# Designing a minibinder against a Thermus RelE/ParE family toxin

The target was a type II toxin-antitoxin system RelE/ParE family toxin from Thermus.

Target sequence: MSSAPSSWTIRRKPSFAKDLKRLAKSLYKSDRQREEFLKVLFSFVEVLERHGPSSPLLDAEVMTGGLAPEGHKLYKFYLRPPHTRGASGQMRVLALVNETDQTVDLLMAYTHADYPKQPHPREIRERIEEGGDR

Starting binder sequence: MKEEVRKLLKENGLEYLLDKMNDEAIEIIYKMYKKYFKKMTPKIKKILVSFIKMMAFFGSKDDFVNNEEGIELALDIFERRVRKELKRERRRR

Modelled complex:
Amino acid sequence: MSSAPSSWTIRRKPSFAKDLKRLAKSLYKSDRQREEFLKVLFSFVEVLERHGPSSPLLDAEVMTGGLAPEGHKLYKFYLRPPHTRGASGQMRVLALVNETDQTVDLLMAYTHADYPKQPHPREIRERIEEGGDR
Amino acid sequence: MKEEVRKLLKENGLEYLLDKMNDEAIEIIYKMYKKYFKKMTPKIKKILVSFIKMMAFFGSKDDFVNNEEGIELALDIFERRVRKELKRERRRR
Repeated sequence: MSSAPSSWTIRRKPSFAKDLKRLAKSLYKSDRQREEFLKVLFSFVEVLERHGPSSPLLDAEVMTGGLAPEGHKLYKFYLRPPHTRGASGQMRVLALVNETDQTVDLLMAYTHADYPKQPHPREIRERIEEGGDR
Repeated sequence: MKEEVRKLLKENGLEYLLDKMNDEAIEIIYKMYKKYFKKMTPKIKKILVSFIKMMAFFGSKDDFVNNEEGIELALDIFERRVRKELKRERRRR
């Protein structure tokens, strides 16, 4: 095993930041709680950077069903936003993972209030293709 | 200005963030630091450190160029929290 750090490159699709702004505003009325919400995301990204998407520190599943482009895997991560009550406190982050390049593209953030099960495949494909020239 | 931001980050254990942030994020951090420099209390500094972490998240070099929504969110949170703290400080005797 190499002694060099095997850090991962974590990228955020433009609409992912828009999702976070939407969720911060819809879930919380105080800026302090919005900061606490964002800290959960910071910690999540730090784990991804240091340990990768398959780390046992993360609660995740690999989505099947053929949505991921060749050479990629589509991950669904389970997060719990702070100060939330009931089912709307169940947050998901969808990410496109390339293990060869060690990259994670964060595609979507949502709760059960947004999608009872998960987003439509067409919408997920749109997020995968967003800014695809990178 | 980049060296002033480096010093600020180093003082708070955040120097590693400097190489991850794009130039826009660094510039915004510098402007906010200078804007409140003469009013920098320990509580304002904590709010600034939180803002720096938000800017590192939304202003990453690795991200796409259109992450303006996250930067706007971070600025809104920062400015509102600083204004509230300055108001509290003026009422203390």

All structures and binding outcomes described here were predicted by computation, not measured.

## Helix 4, the loop after it and their surroundings

The first candidate, K53Q+S60D+R80M, lowered predicted affinity. Q53 stayed against the target's F42, but M80 gave up a salt bridge to the target's D31. D60 gained one to the target's R12 while bringing its negative charge near E49. Either electrostatic cost could have contributed, and the starting design remained the baseline.

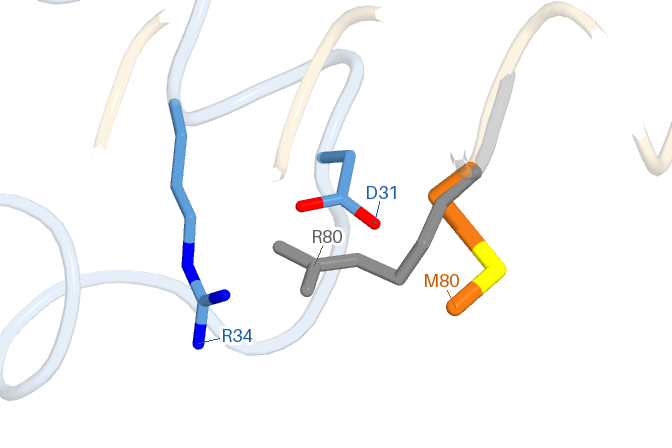
R80M beside the target's D31 and R34, with the old side chain in gray, the new one in orange and target residues in blue. Each close-up shows one of several predicted models, with close polar atoms joined by dashes; the discussion ignores those that don't recur across predictions.

With F58I, predicted affinity fell sharply. The helix 4 phenylalanine had rested on a nonpolar patch formed by the target's A17, L20 and L38, whereas isoleucine only grazed R12. The shorter, branched side chain probably could not fill the space the ring had occupied.

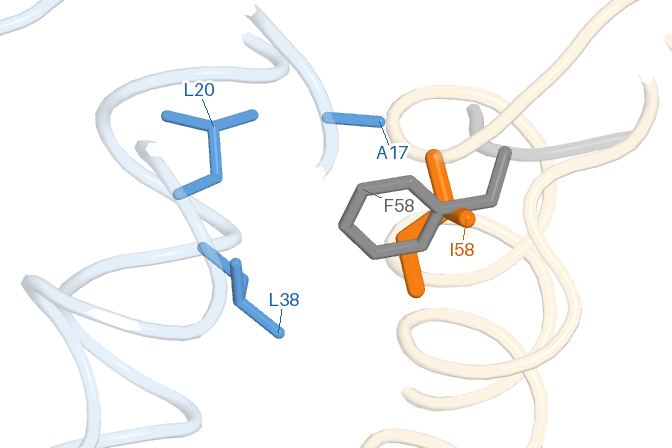
F58I with the target's A17, L20 and L38.

D63V also brought a large fall in predicted affinity. This loop aspartate had hydrogen-bonded to the backbone of the target's R12 and formed a salt bridge with its side chain. Valine could do neither, and the binder's F57 lost its contacts with the target's L20, L41 and F42, suggesting that the disturbance spread.

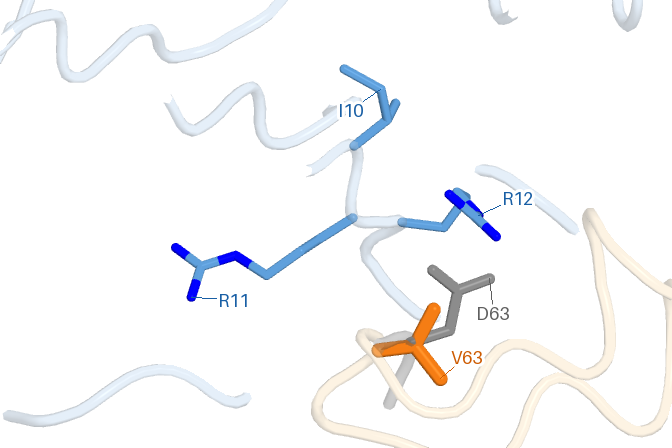
D63V beside the target's I10, R11 and R12.

Predicted affinity rose with F64I+R81L, which became the baseline. In the loop, I64 left the target's K13 and only brushed G131. On helix 5, L81 still touched the target's D31 but lost the arginine's salt bridge to E35. These mostly diminished contacts did not explain the gain.

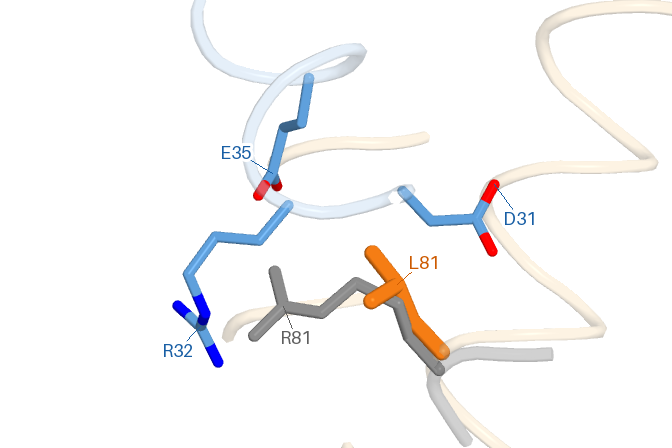
R81L with the target's D31, R32 and E35.

Y16R, on helix 2, left predicted affinity essentially unchanged and was not kept. Neither side chain made steady contact with the target in this setting.

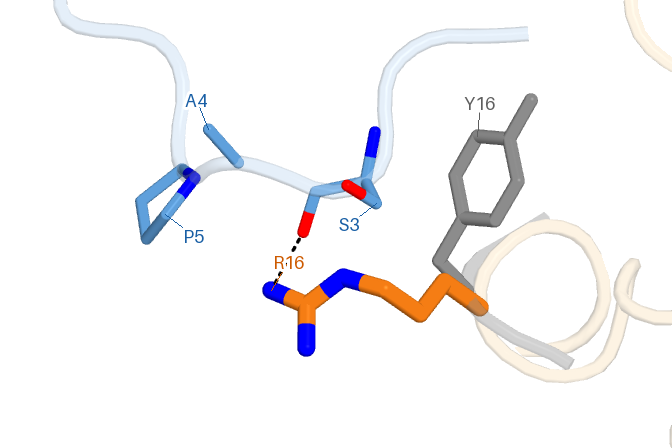
Y16R with the target's S3, A4 and P5.

## The loop and helix 5

D62R+E72F sent predicted affinity steeply down. R62 lay against the target's T9, as the aspartate had, while F72 lost a salt bridge to the target's K21 and found no replacement. Reversing the loop's charge near a basic stretch of the target may have hurt, but the two edits were not tested separately.

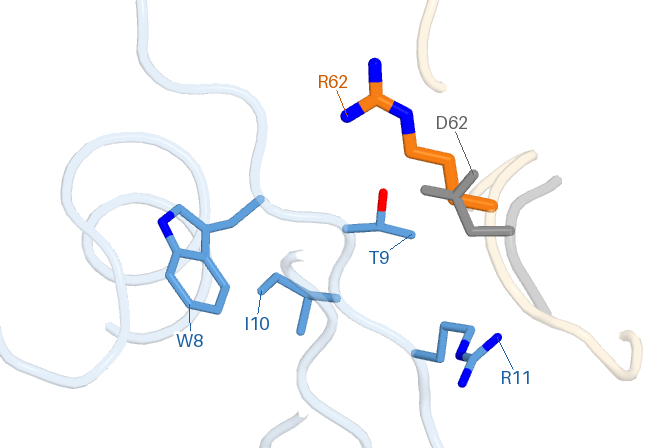
D62R beside the target's W8, T9, I10 and R11.

For D63E, predicted affinity dropped heavily. Glutamate preserved the hydrogen bond to the backbone of the target's R12 but lost the salt bridge and side-chain packing. Together with D63V, this suggested that the site needed aspartate's short reach as well as its charge.

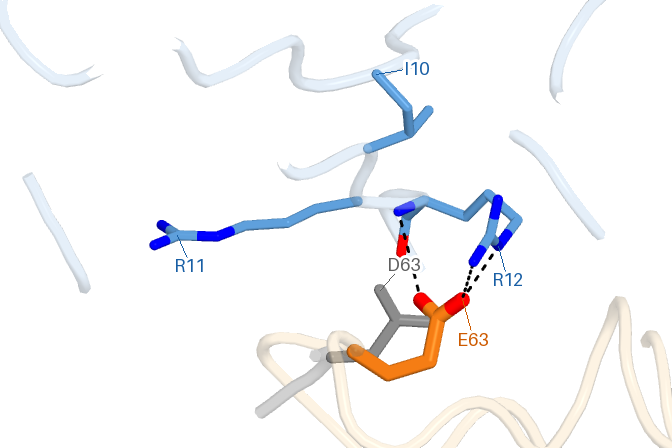
D63E with the target's I10, R11 and R12.

N67E lowered predicted affinity by a wide margin. The glutamate kept asparagine's contact with the target's A17 and added R12, but the binder's S60 lost its hydrogen bond to R12, and D63 lost its bond to that residue's backbone. Another carboxylate in this acidic loop may have upset the arrangement around the arginine.

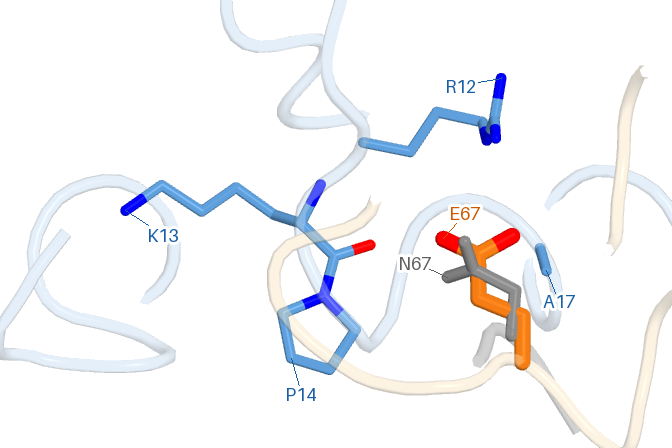
N67E near the target's R12, K13, P14 and A17.

L73F raised predicted affinity and was carried forward. Leucine on helix 5 had touched the target's K21, A24 and L38, and phenylalanine extended that coverage to K25. Lysine side chains have long nonpolar stems, which plausibly suited the broader ring. Elsewhere, the binder's Y16 and L17 engaged the target's E46 and F42, respectively, while the salt bridge from the binder's E72 to K21 disappeared.

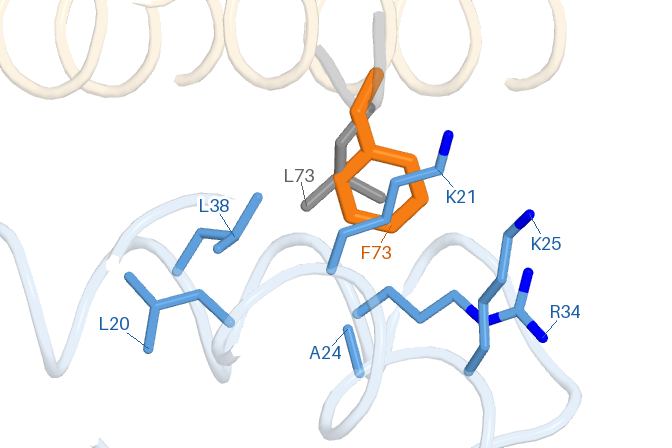
L73F among the target's L20, K21, A24, K25, R34 and L38.

## The faces of helices 4 and 5

Predicted affinity held about level with I47L, which was not adopted. Both isomers merely skimmed the target's R32 and E35 from helix 4, so the change in branching probably had little to act on.

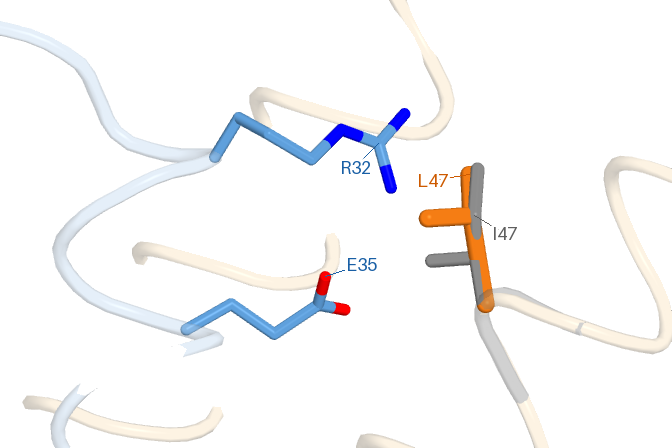
I47L near the target's R32 and E35.

The candidate S50N+K53I+F57L increased predicted affinity and became the baseline. Serine had hydrogen-bonded to the target's K39, and N50 bonded to both K39 and E35, as suits an amide that can donate and accept. I53 kept the target's F42 and added K39, removing a positive charge from beside that lysine. L57 retained a backbone hydrogen bond to the target's R12, but its side chain met L38 and L41, where the ring had spanned R12, F16, L20, L41 and V45. No single edit could be credited.

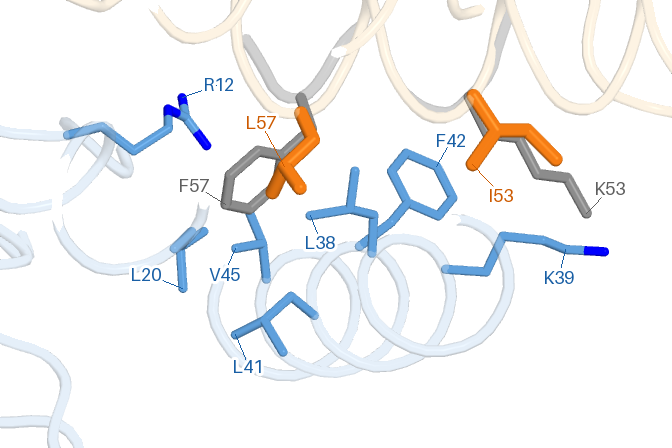
F57L and K53I with the target's R12, L20, L38, K39, L41, F42 and V45.

L81A made no appreciable difference to predicted affinity, so leucine stayed. Alanine gave up contact with the target's D31 and E35, implying that leucine's packing against these acidic residues was worth little.

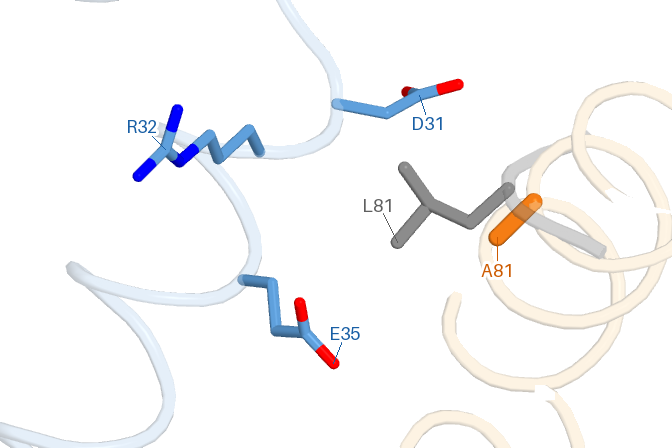
L81A beside the target's D31, R32 and E35.

A large loss of predicted affinity followed N67E+E69R+R80H. With E67, both that position and the binder's D63 lost hydrogen bonds to the backbone of the target's R12. R69 traded a salt bridge with the target's K21 for a like charge near K18, and H80 lost the bridge to the target's D31. N67E had already been costly alone, so the other edits' share was uncertain.

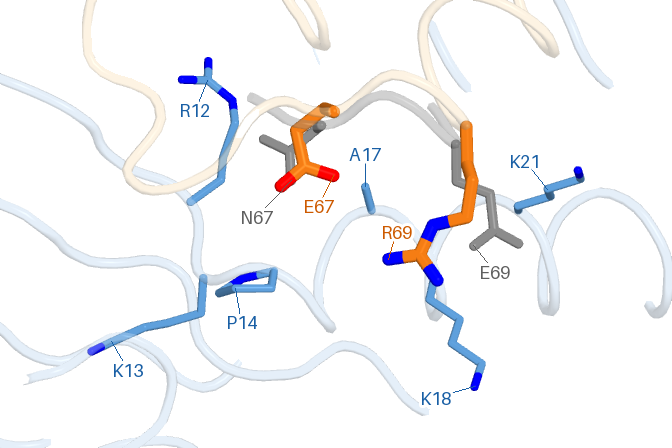
N67E and E69R with the target's R12, K13, P14, A17, K18 and K21.

A56V+I77E cut predicted affinity substantially. V56 stayed against the target's F42 and added a backbone hydrogen bond to R12. I77 had only grazed the target, whereas E77 formed a salt bridge with its R34 but sat near the like-charged D31. The binder's N50 and I53 also lost packing against the target's K39, so repulsion or a shifted helix 4 may have outweighed the new bonds.

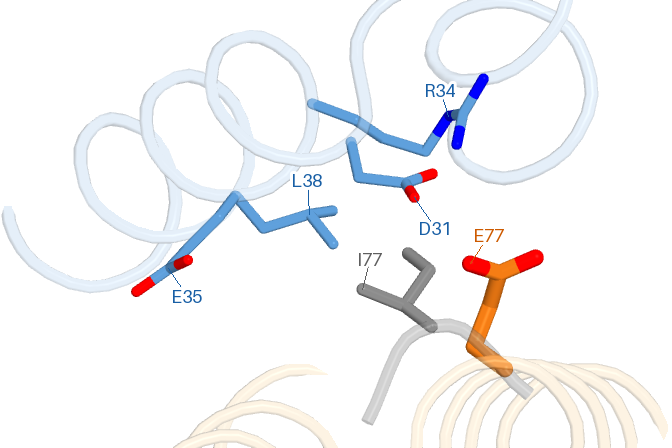
I77E among the target's D31, R34, E35 and L38.

## The loop, helix 2 and neighboring positions

With N67Q, predicted affinity stayed much the same, and the baseline stood. The hydrogen bond to the backbone of the target's R12 gave way to bonds with the backbones of K13 and A17. Since glutamine matches glutamate in length, the earlier trouble probably came from charge or the missing amide donor.

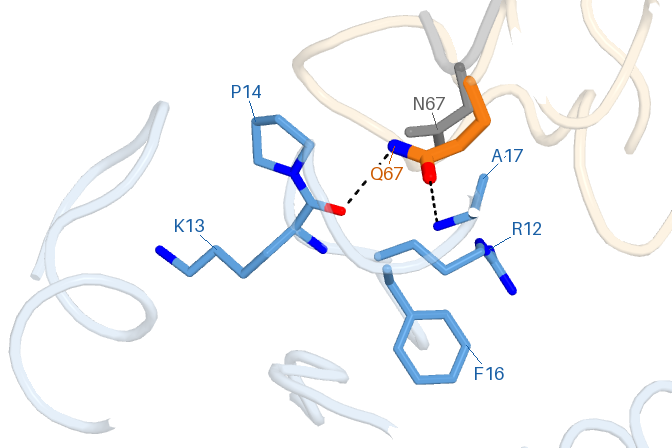
N67Q beside the target's R12, K13, P14, F16 and A17.

Y16E+L57M+I77V reduced predicted affinity. By now Y16 was hydrogen-bonding to the target's E46 and R50, and glutamate made no steady contact. M57 touched the target's L41, F42 and V45 but lost L38 and the backbone bond to R12, while V77 rested on the target's D31. The lost hydrogen bonds were a possible cause, though no edit was isolated.

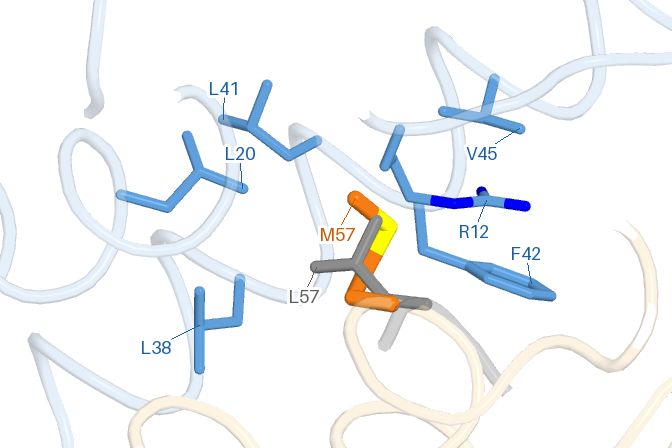
L57M with the target's R12, L20, L38, L41, F42 and V45.

Predicted affinity plunged with K20L+D62Y+F73Y, and no reliable binding arrangement emerged. In the baseline, K20 had formed salt bridges with the target's E46 and E49, D62 had touched its T9, and F73 had covered the patch around its A24. Lost charges or a buried hydroxyl could have mattered, but the new contacts could not be read.

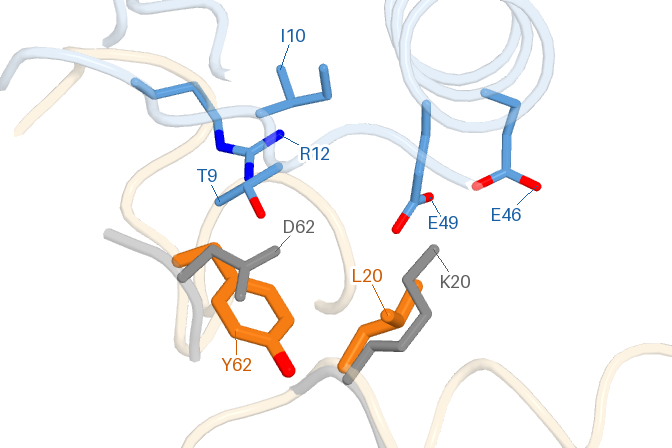
D62Y and K20L, laid onto the earlier design's pose, with the target's T9, I10, R12, E46 and E49.

Y16D+D62Y+L81Y likewise caused a steep fall in predicted affinity and left the binder's placement uncertain. It removed the tyrosine that had bonded to the target's E46 and R50, and put bulky rings where the binder had met T9 and D31. Every candidate that replaced D62 fared much worse, although each carried other edits too.

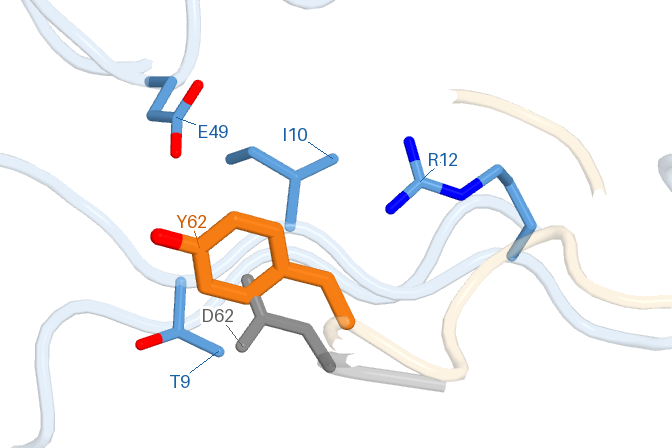
D62Y, laid onto the earlier design's pose, with the target's T9, I10, R12 and E49.

## What the target wants

The best design carried S50N+K53I+F57L+F64I+L73F+R81L. Its predicted affinity was far above that of the start, and its interface was modelled with confidence.

Final binder sequence: MKEEVRKLLKENGLEYLLDKMNDEAIEIIYKMYKKYFKKMTPKIKKILVNFIIMMALFGSKDDIVNNEEGIEFALDIFERLVRKELKRERRRR

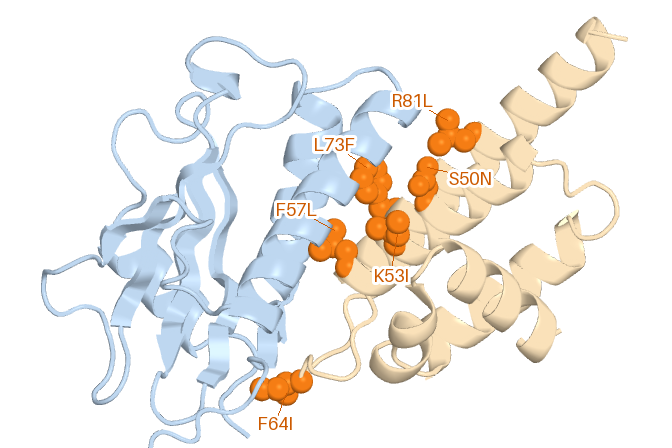
The whole final complex, with the target in pale blue, the binder in pale orange and side chains that differ from the start as orange spheres.

The predictions favored aromatic rings at binder positions 58 and 73, covering the target's nonpolar surface from A17 and L20 to A24 and L38. Around the target's R12, they favored aspartate at binder position 63 and a neutral amide at 67. On helix 4, they preferred N50, I53 and L57 as a set, with the amide meeting the target's E35 and K39 and the aliphatic side chains reaching L38, L41 and F42.

Evidence from combined edits more tentatively supported keeping the binder's Y16 and D62, along with the charges of K20, E69 and R80 opposite the target's E46/E49, K21 and D31, respectively. Binder positions 47 and 81 tolerated the aliphatic replacements tried singly. The clearest things to avoid were swapping the ring at 58 for a smaller branched side chain, lengthening or neutralizing D63, and placing an acid at 67.